The surface that the binder came to cover was built from helices, strands and loops, with aromatic and aliphatic side chains lying among charged ones. It belonged to a polymerase beta nucleotidyltransferase domain-containing protein.

The target sequence, possibly a single domain of that protein, was: MRALRRVDLECREEIYQKIAIYVERLTRVWKPQAVLLFGSFARDDVHEGSDVDIAVIADFREPFLDRIRRLLDLNEGLSLPLEPVGYTPEEFRTMWRVGNRFVREVAAHGRVLHGDLAGVFPGRRLRGRRDDGTA

The starting design, a helical minibinder of 70 residues, was: QSRKEALAEVQELLDEIRRAARKAGPRKRRALEDLIREANEQAPEYPDPEGAAEIWRLIREVRRKFERIL

Modelled complex:
Amino acid sequence: MRALRRVDLECREEIYQKIAIYVERLTRVWKPQAVLLFGSFARDDVHEGSDVDIAVIADFREPFLDRIRRLLDLNEGLSLPLEPVGYTPEEFRTMWRVGNRFVREVAAHGRVLHGDLAGVFPGRRLRGRRDDGTA
Amino acid sequence: QSRKEALAEVQELLDEIRRAARKAGPRKRRALEDLIREANEQAPEYPDPEGAAEIWRLIREVRRKFERIL
Repeated sequence: MRALRRVDLECREEIYQKIAIYVERLTRVWKPQAVLLFGSFARDDVHEGSDVDIAVIADFREPFLDRIRRLLDLNEGLSLPLEPVGYTPEEFRTMWRVGNRFVREVAAHGRVLHGDLAGVFPGRRLRGRRDDGTA
Repeated sequence: QSRKEALAEVQELLDEIRRAARKAGPRKRRALEDLIREANEQAPEYPDPEGAAEIWRLIREVRRKFERIL
């Protein structure tokens, strides 16, 4: 059972404003196909101590751990409680296809902050996108 | 939280290895750079968002190999 602590609406607004700045920074570096918020912030189950869980899907050239270092570096000056992870579209697709629990959760329950998953999952979209194939 | 600690620890370890590589001669530097590459190749396959067990195992293995190179 988690301890329930309400985050002030003004505090949440400041956090989301900083997340928007963070996303702008990372889009300048990698031009991602998608950036998703997951975990507590995606479920609106935010309390004191909640981490900002962000998945970035982009054509990373760096090895996996180096991506995380660079993603954390972009938090400079924002002081977000950031938990970033970066995958290429092929990595994300492969892990989803084989049933990786983390990637399945992100794909199913993630809140899209930038881009979309259409290019990552051809023929599949998160809610709020056109699904009928009309151009 | 445990995943966050594991990620921070692996980043500190890789930075330590990078510092050692910058001070090393060419052969040892290559071995240390190879270690960083190998660590990255092992890490992305199966991260567990709620558990850190794979990351902690990776940290222990990388530290052991780092000590052998030094």

All structures and outcomes here were computed rather than measured, with each effect judged by comparing the scores of predicted interfaces.

The starting design served as the current lead at the outset. It could not be placed reliably on the target, so none of its residues had contacts we could trust. The first variant, p.Leu14Lys, put a charge in place of a hydrophobic side chain in binder helix 1. It was inferior by the score, and its placement remained uncertain.

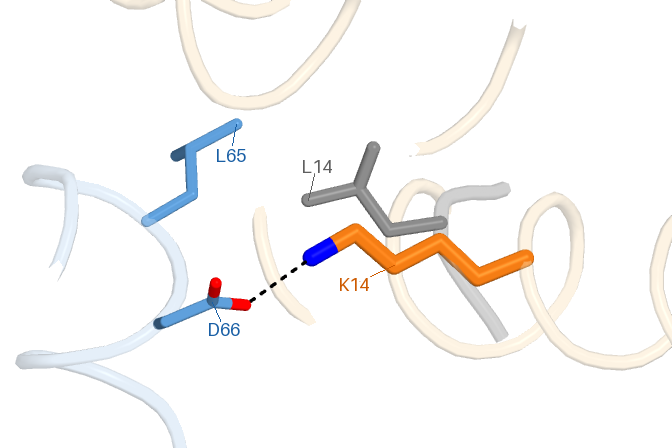
Here p.Leu14Lys is shown with target Leu65 and Asp66, with the old side chain gray, the new one orange and target residues blue. Only one of the repeated predictions is pictured each time, with dashes for its possible hydrogen bonds; the discussion ignores those that don't recur across predictions.

In the same helix, p.Val10Leu lengthened a valine with no known partner. The modelled interaction got weaker, and there was no dependable structure to tell us why.

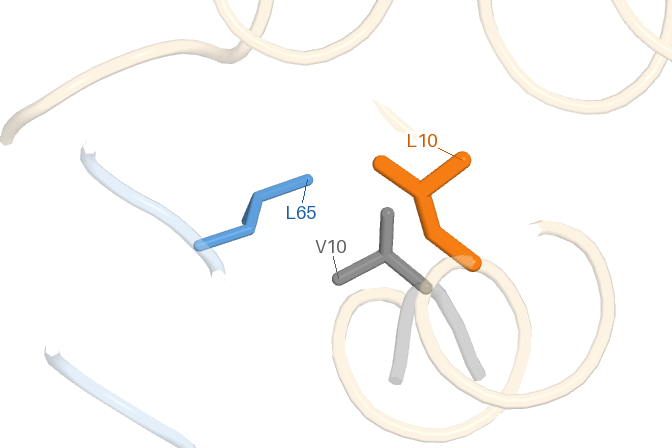
The mutation p.Val10Leu is shown beside target Leu65.

Over in helix 2, p.Ala39Val + p.Asn40Trp added bulk at two neighboring positions whose contacts were also unknown. This was predicted to diminish binding, and the binder still had no settled position.

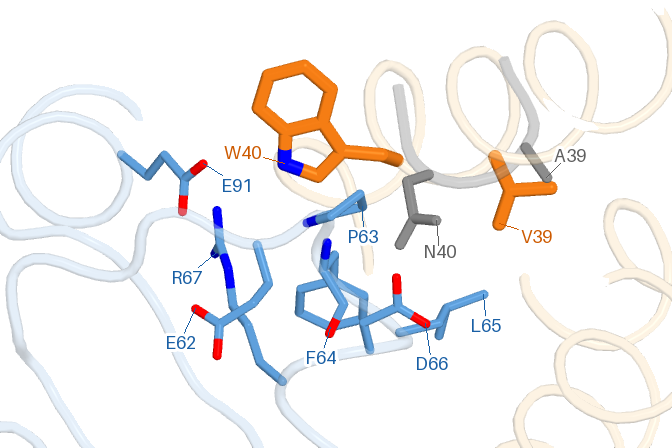
The pair p.Ala39Val + p.Asn40Trp appears with target residues including Pro63, Phe64 and Leu65.

The same two positions took different large side chains in p.Ala39Leu + p.Asn40Tyr. The variant scored as inferior to the current lead. With the docking unresolved, neither mutation could be singled out.

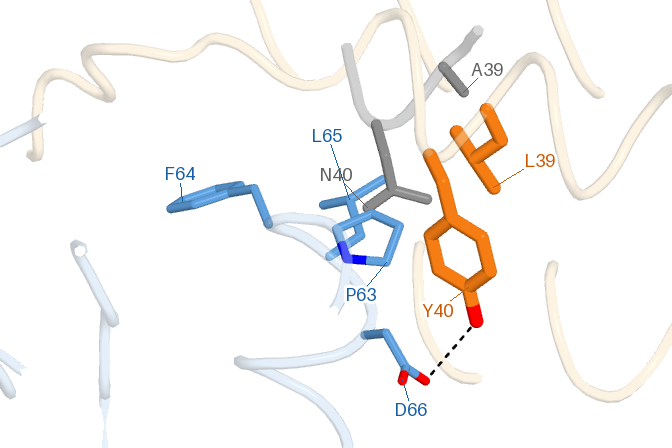
The pair p.Ala39Leu + p.Asn40Tyr appears with target Pro63, Phe64, Leu65 and Asp66.

In helix 3, p.Pro49Lys exchanged a rigid proline, with no assignable contacts, for a flexible cation. It was predicted to be tolerated, but brought no gain and was not kept. The lysine found no consistent partner on the target.

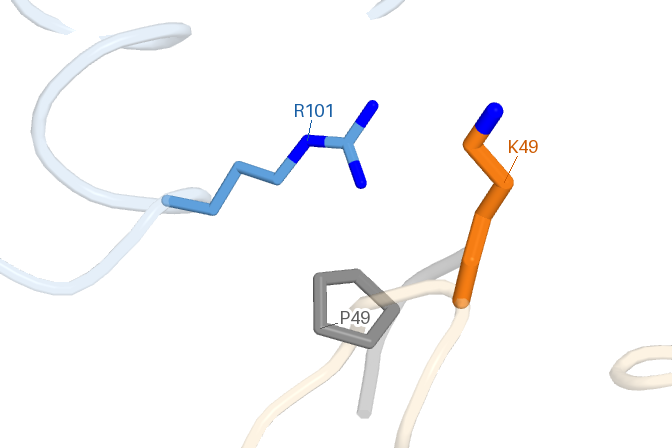
The mutation p.Pro49Lys is drawn with target Arg101, with the old binder overlaid on the new pose.

Back in helix 1, p.Lys4Asn + p.Arg18Lys altered two basic residues whose partners were undefined. Together they were predicted to be damaging, and the complex was too uncertain to suggest a cause.

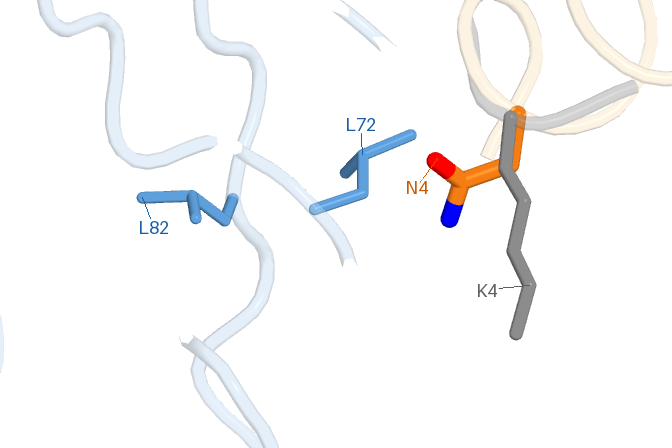
The mutation p.Lys4Asn is drawn with target Leu72 and Leu82, with the old binder overlaid on the new pose.

With p.Gln11Asp, a short acid replaced a neutral amide in helix 1, again with no established contacts. Predicted binding diminished, and no credible docking emerged to explain it.

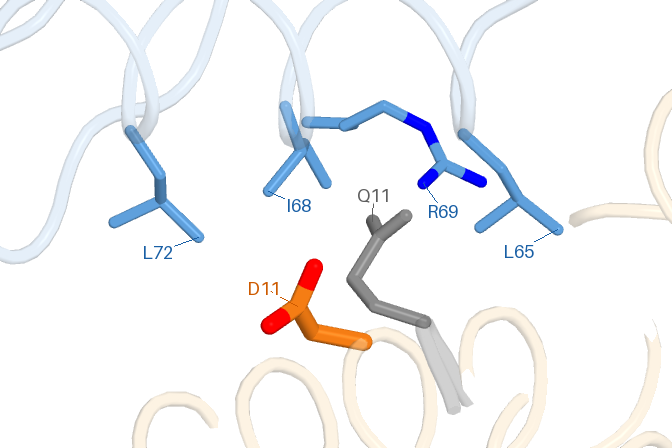
This view shows p.Gln11Asp with target Leu65, Ile68, Arg69 and Leu72.

Then came p.Arg18Lys alone, which kept the positive charge of an arginine with no defined partner. It was inferior by the score. So this conservative exchange carried a cost of its own, though its structural basis was unclear.

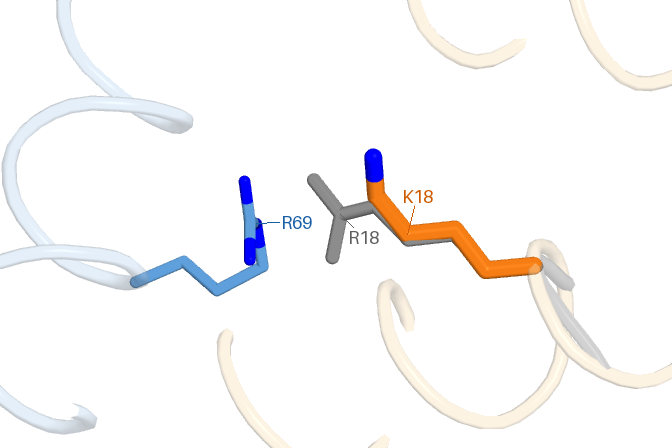
The mutation p.Arg18Lys is drawn with target Arg69, with the old binder overlaid on the new pose.

The variant p.Val10Leu + p.Pro44Ala changed one residue in helix 1 and one in helix 2, neither with known contacts. It was far superior by the score and became the current lead. Now we had an interface to read. Binder Leu10 rested against target Leu65, while binder Ala44 lay against target Phe64 and made a backbone hydrogen bond to target Tyr87.

Recall that p.Val10Leu alone had been unfavorable. The gain therefore seemed to require the alanine, either by itself or together with the leucine. Proline disrupts helical hydrogen bonding, so removing it may have let helix 2 settle against the target.

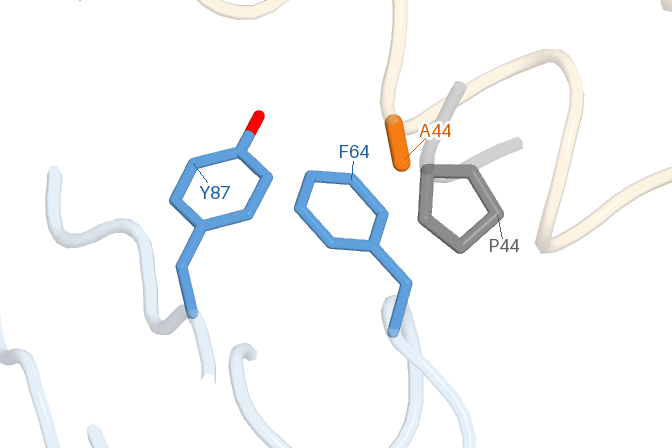
The mutation p.Pro44Ala is shown beside target Phe64 and Tyr87.

On that background, p.Gln11Glu charged a glutamine that had touched target Leu65 and hydrogen-bonded to its backbone. The modelled interaction got much weaker. The glutamate formed a salt bridge with target Arg69, but also sat near the negative charge of target Asp66. Meanwhile, binder Leu14 lost contact with target Leu65, and binder Arg18 lost its salt bridge to target Asp66. Repulsion and the missing hydrogen bond donor probably outweighed the new ion pair.

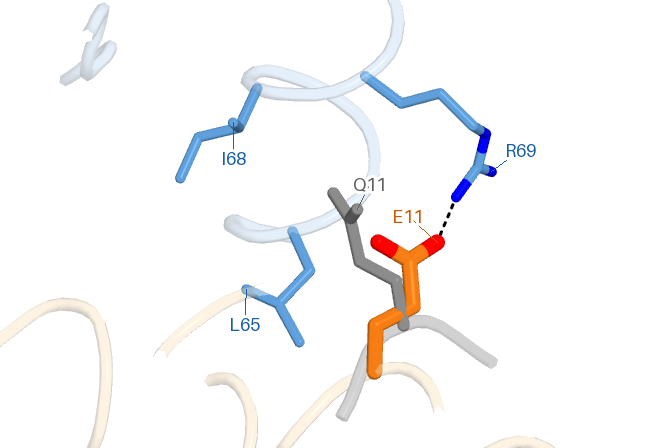
This view shows p.Gln11Glu with target Leu65, Ile68 and Arg69.

In p.Lys4Arg + p.Gln11Met, that glutamine changed along with a lysine that had leaned on target Glu83. The score was essentially unchanged, and the current lead stayed. The arginine kept the Glu83 contact and paired with target Asp51, the methionine lay across target Leu65, Ile68 and Arg69, and binder Pro49 reached target Phe38. These additions may have offset the lost hydrogen bond.

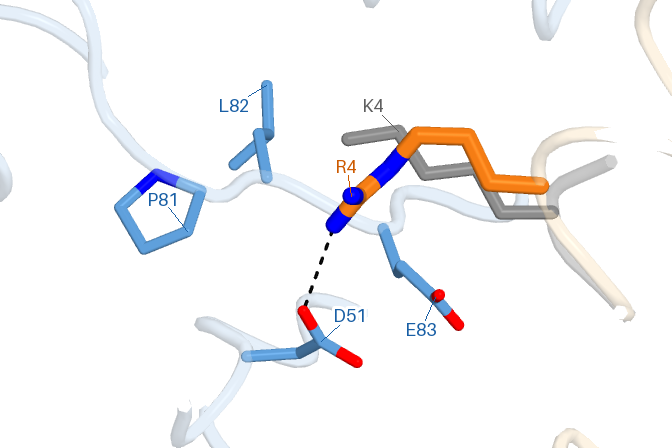
The mutation p.Lys4Arg appears with target Asp51, Pro81, Leu82 and Glu83.

Next, p.Leu14Phe put an aromatic ring where leucine had nestled against target Leu65. It was predicted to be severely damaging. The phenylalanine touched the same residue, so the contacts did not explain the drop; perhaps the rigid ring fitted the space poorly.

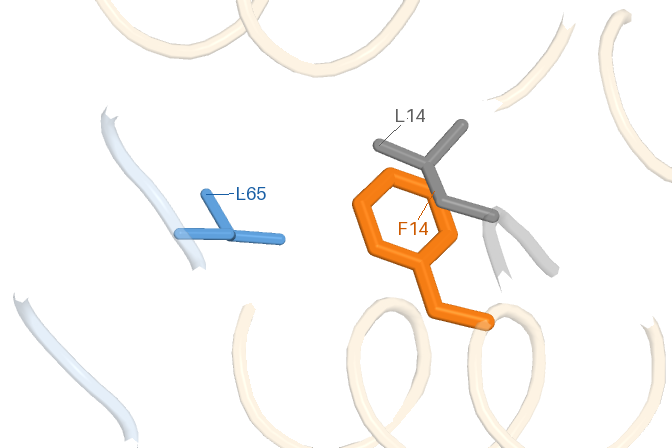
The mutation p.Leu14Phe is shown beside target Leu65.

Two helix 1 arginines changed in p.Arg3Leu + p.Arg18His. The first had only grazed target Phe64, Glu83 and Val85; the second had formed a salt bridge with target Asp66, close to the like charge of target Arg69. The pair was predicted to diminish binding. Neither replacement kept a lasting contact, and the lost salt bridge was a plausible cause, although the mutations were not separated.

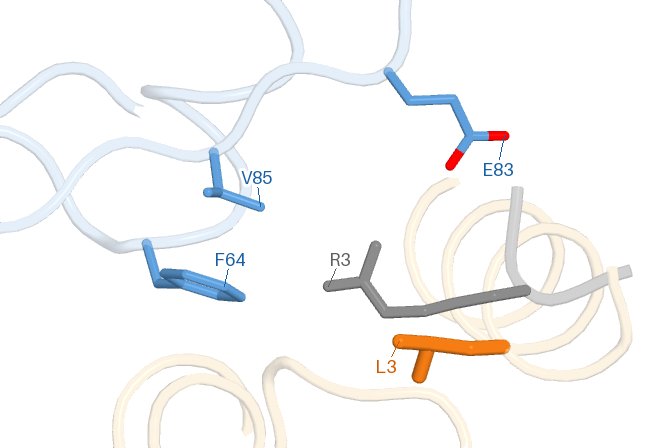
This view shows p.Arg3Leu with target Phe64, Glu83 and Val85.

With p.Glu45Leu + p.Asp48Leu, two binder acids became hydrophobic. Glu45, in helix 2, had brushed target Asn100, and Asp48, in the following loop, had rested on target Phe102. The modelled interaction got much stronger, making this the current lead. Binder Leu45 made a backbone hydrogen bond to target Asn100, and binder Leu48 tucked against target Phe38, Arg101 and Phe102. An aromatic patch likely suited leucine better than a carboxylate, which is costly to strip of water, but the credit belonged to the pair.

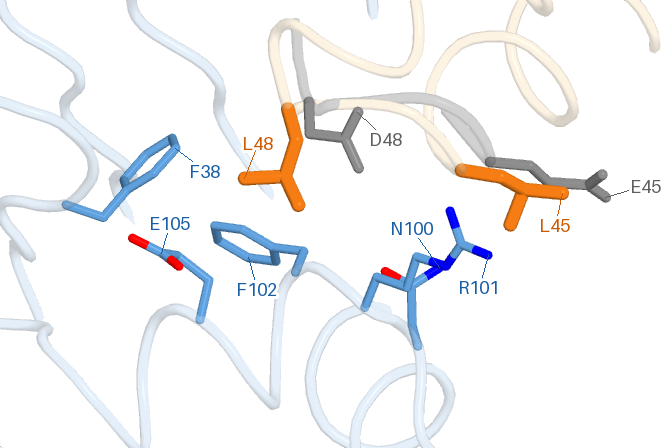
The pair p.Glu45Leu + p.Asp48Leu appears with target Phe38, Asn100, Arg101, Phe102 and Glu105.

The mutation p.Gln11Leu replaced the glutamine that still touched target Leu65 and bonded to its backbone. By the score, it was inferior. The leucine contacted target Leu65 and Arg69, and binder Ala43 also reached Leu65, but the glutamine's hydrogen bond was gone, as was the one from binder Leu45 to target Asn100. Here, unlike in the methionine variant, added packing apparently failed to compensate.

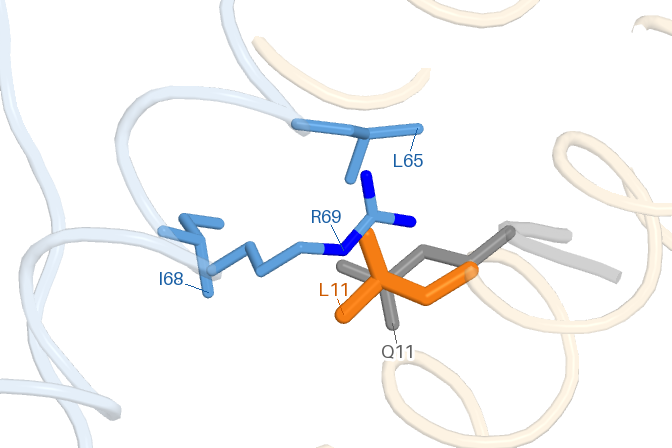
This view shows p.Gln11Leu with target Leu65, Ile68 and Arg69.

One turn along helix 1, p.Leu7Ile reshaped a side chain that had only skimmed target Leu65 and Ile68. It was predicted to boost binding, and the variant became the current lead. Isoleucine sat properly against both residues, although binder Lys4 lost contact with target Glu83. Since the two side chains are isomers, the benefit probably came from shape.

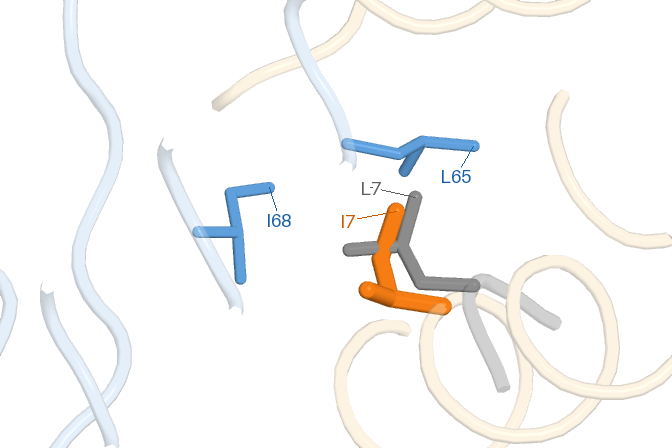
The mutation p.Leu7Ile is shown beside target Leu65 and Ile68.

On its own, p.Lys4Arg then replaced a lysine that formed a salt bridge with target Asp51. Predicted binding held about level, and the mutation was not carried forward. Arginine kept the bridge, touched target Glu83 and hydrogen-bonded to the backbone of target Pro81. Those extra contacts seemed to add little beyond the charge that both residues shared.

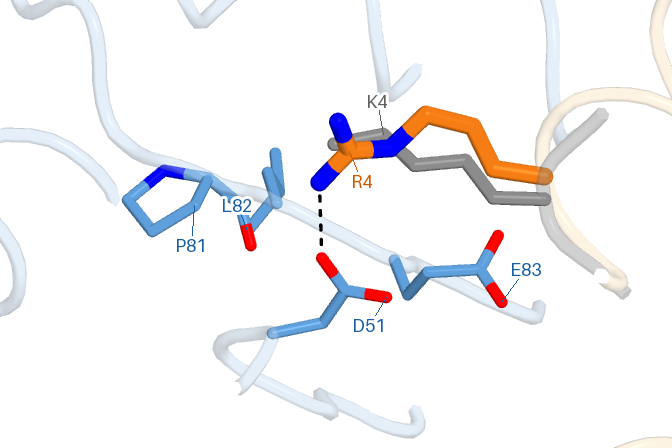
The mutation p.Lys4Arg is drawn with target Asp51, Pro81, Leu82 and Glu83.

The best design overall thus carried p.Leu7Ile + p.Val10Leu + p.Pro44Ala + p.Glu45Leu + p.Asp48Leu. It was far superior to the start by the score, and its interface was predicted with confidence.

Its sequence was: QSRKEAIAELQELLDEIRRAARKAGPRKRRALEDLIREANEQAALYPLPEGAAEIWRLIREVRRKFERIL

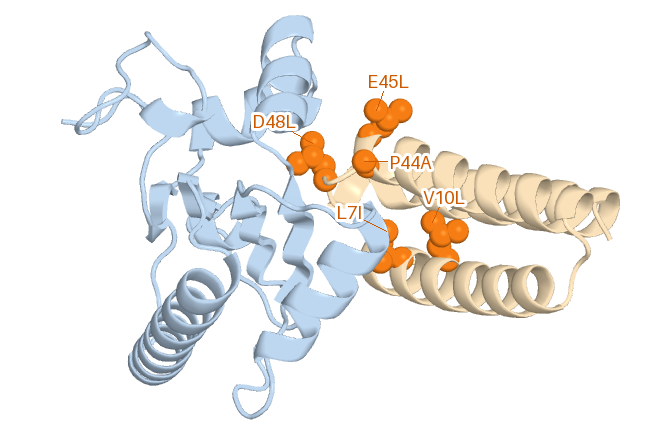
The whole final complex is shown with the target pale blue, the binder pale orange and side chains that differ from the start as orange spheres.

So what did this target want from a binder? The predictions favored aliphatic side chains around target Leu65, supplied by binder Ile7, Leu10 and Leu14, with Ile7 also reaching target Ile68. Neutral amides completed that patch: binder Gln11 and Asn40 hydrogen-bonded to the backbone of target Leu65, and Asn40 to that of Phe64 as well. Small residues, binder Ala43 and Ala44, lay against target Phe64.

Further along, the predictions favored hydrophobic cover. Binder Pro47 sat on target Val85, Tyr87, Met95 and Phe102, and binder Leu48, introduced together with Leu45, met target Phe38 and Phe102. Around these patches, binder Arg3, Lys4, Asp15 and Arg18 paired with target Glu83, Asp51, Arg69 and Asp66, respectively, and either lysine or arginine served at position 4.

In the binder, the predictions argued against an acid or leucine at position 11, phenylalanine at 14, replacing both Arg3 and Arg18, and keeping proline at 44 or the pair of acids at 45 and 48. Lysine at 14 or 18 and bulky pairs at 39 and 40 were also disfavored, though they were tried only in a binder whose placement was uncertain.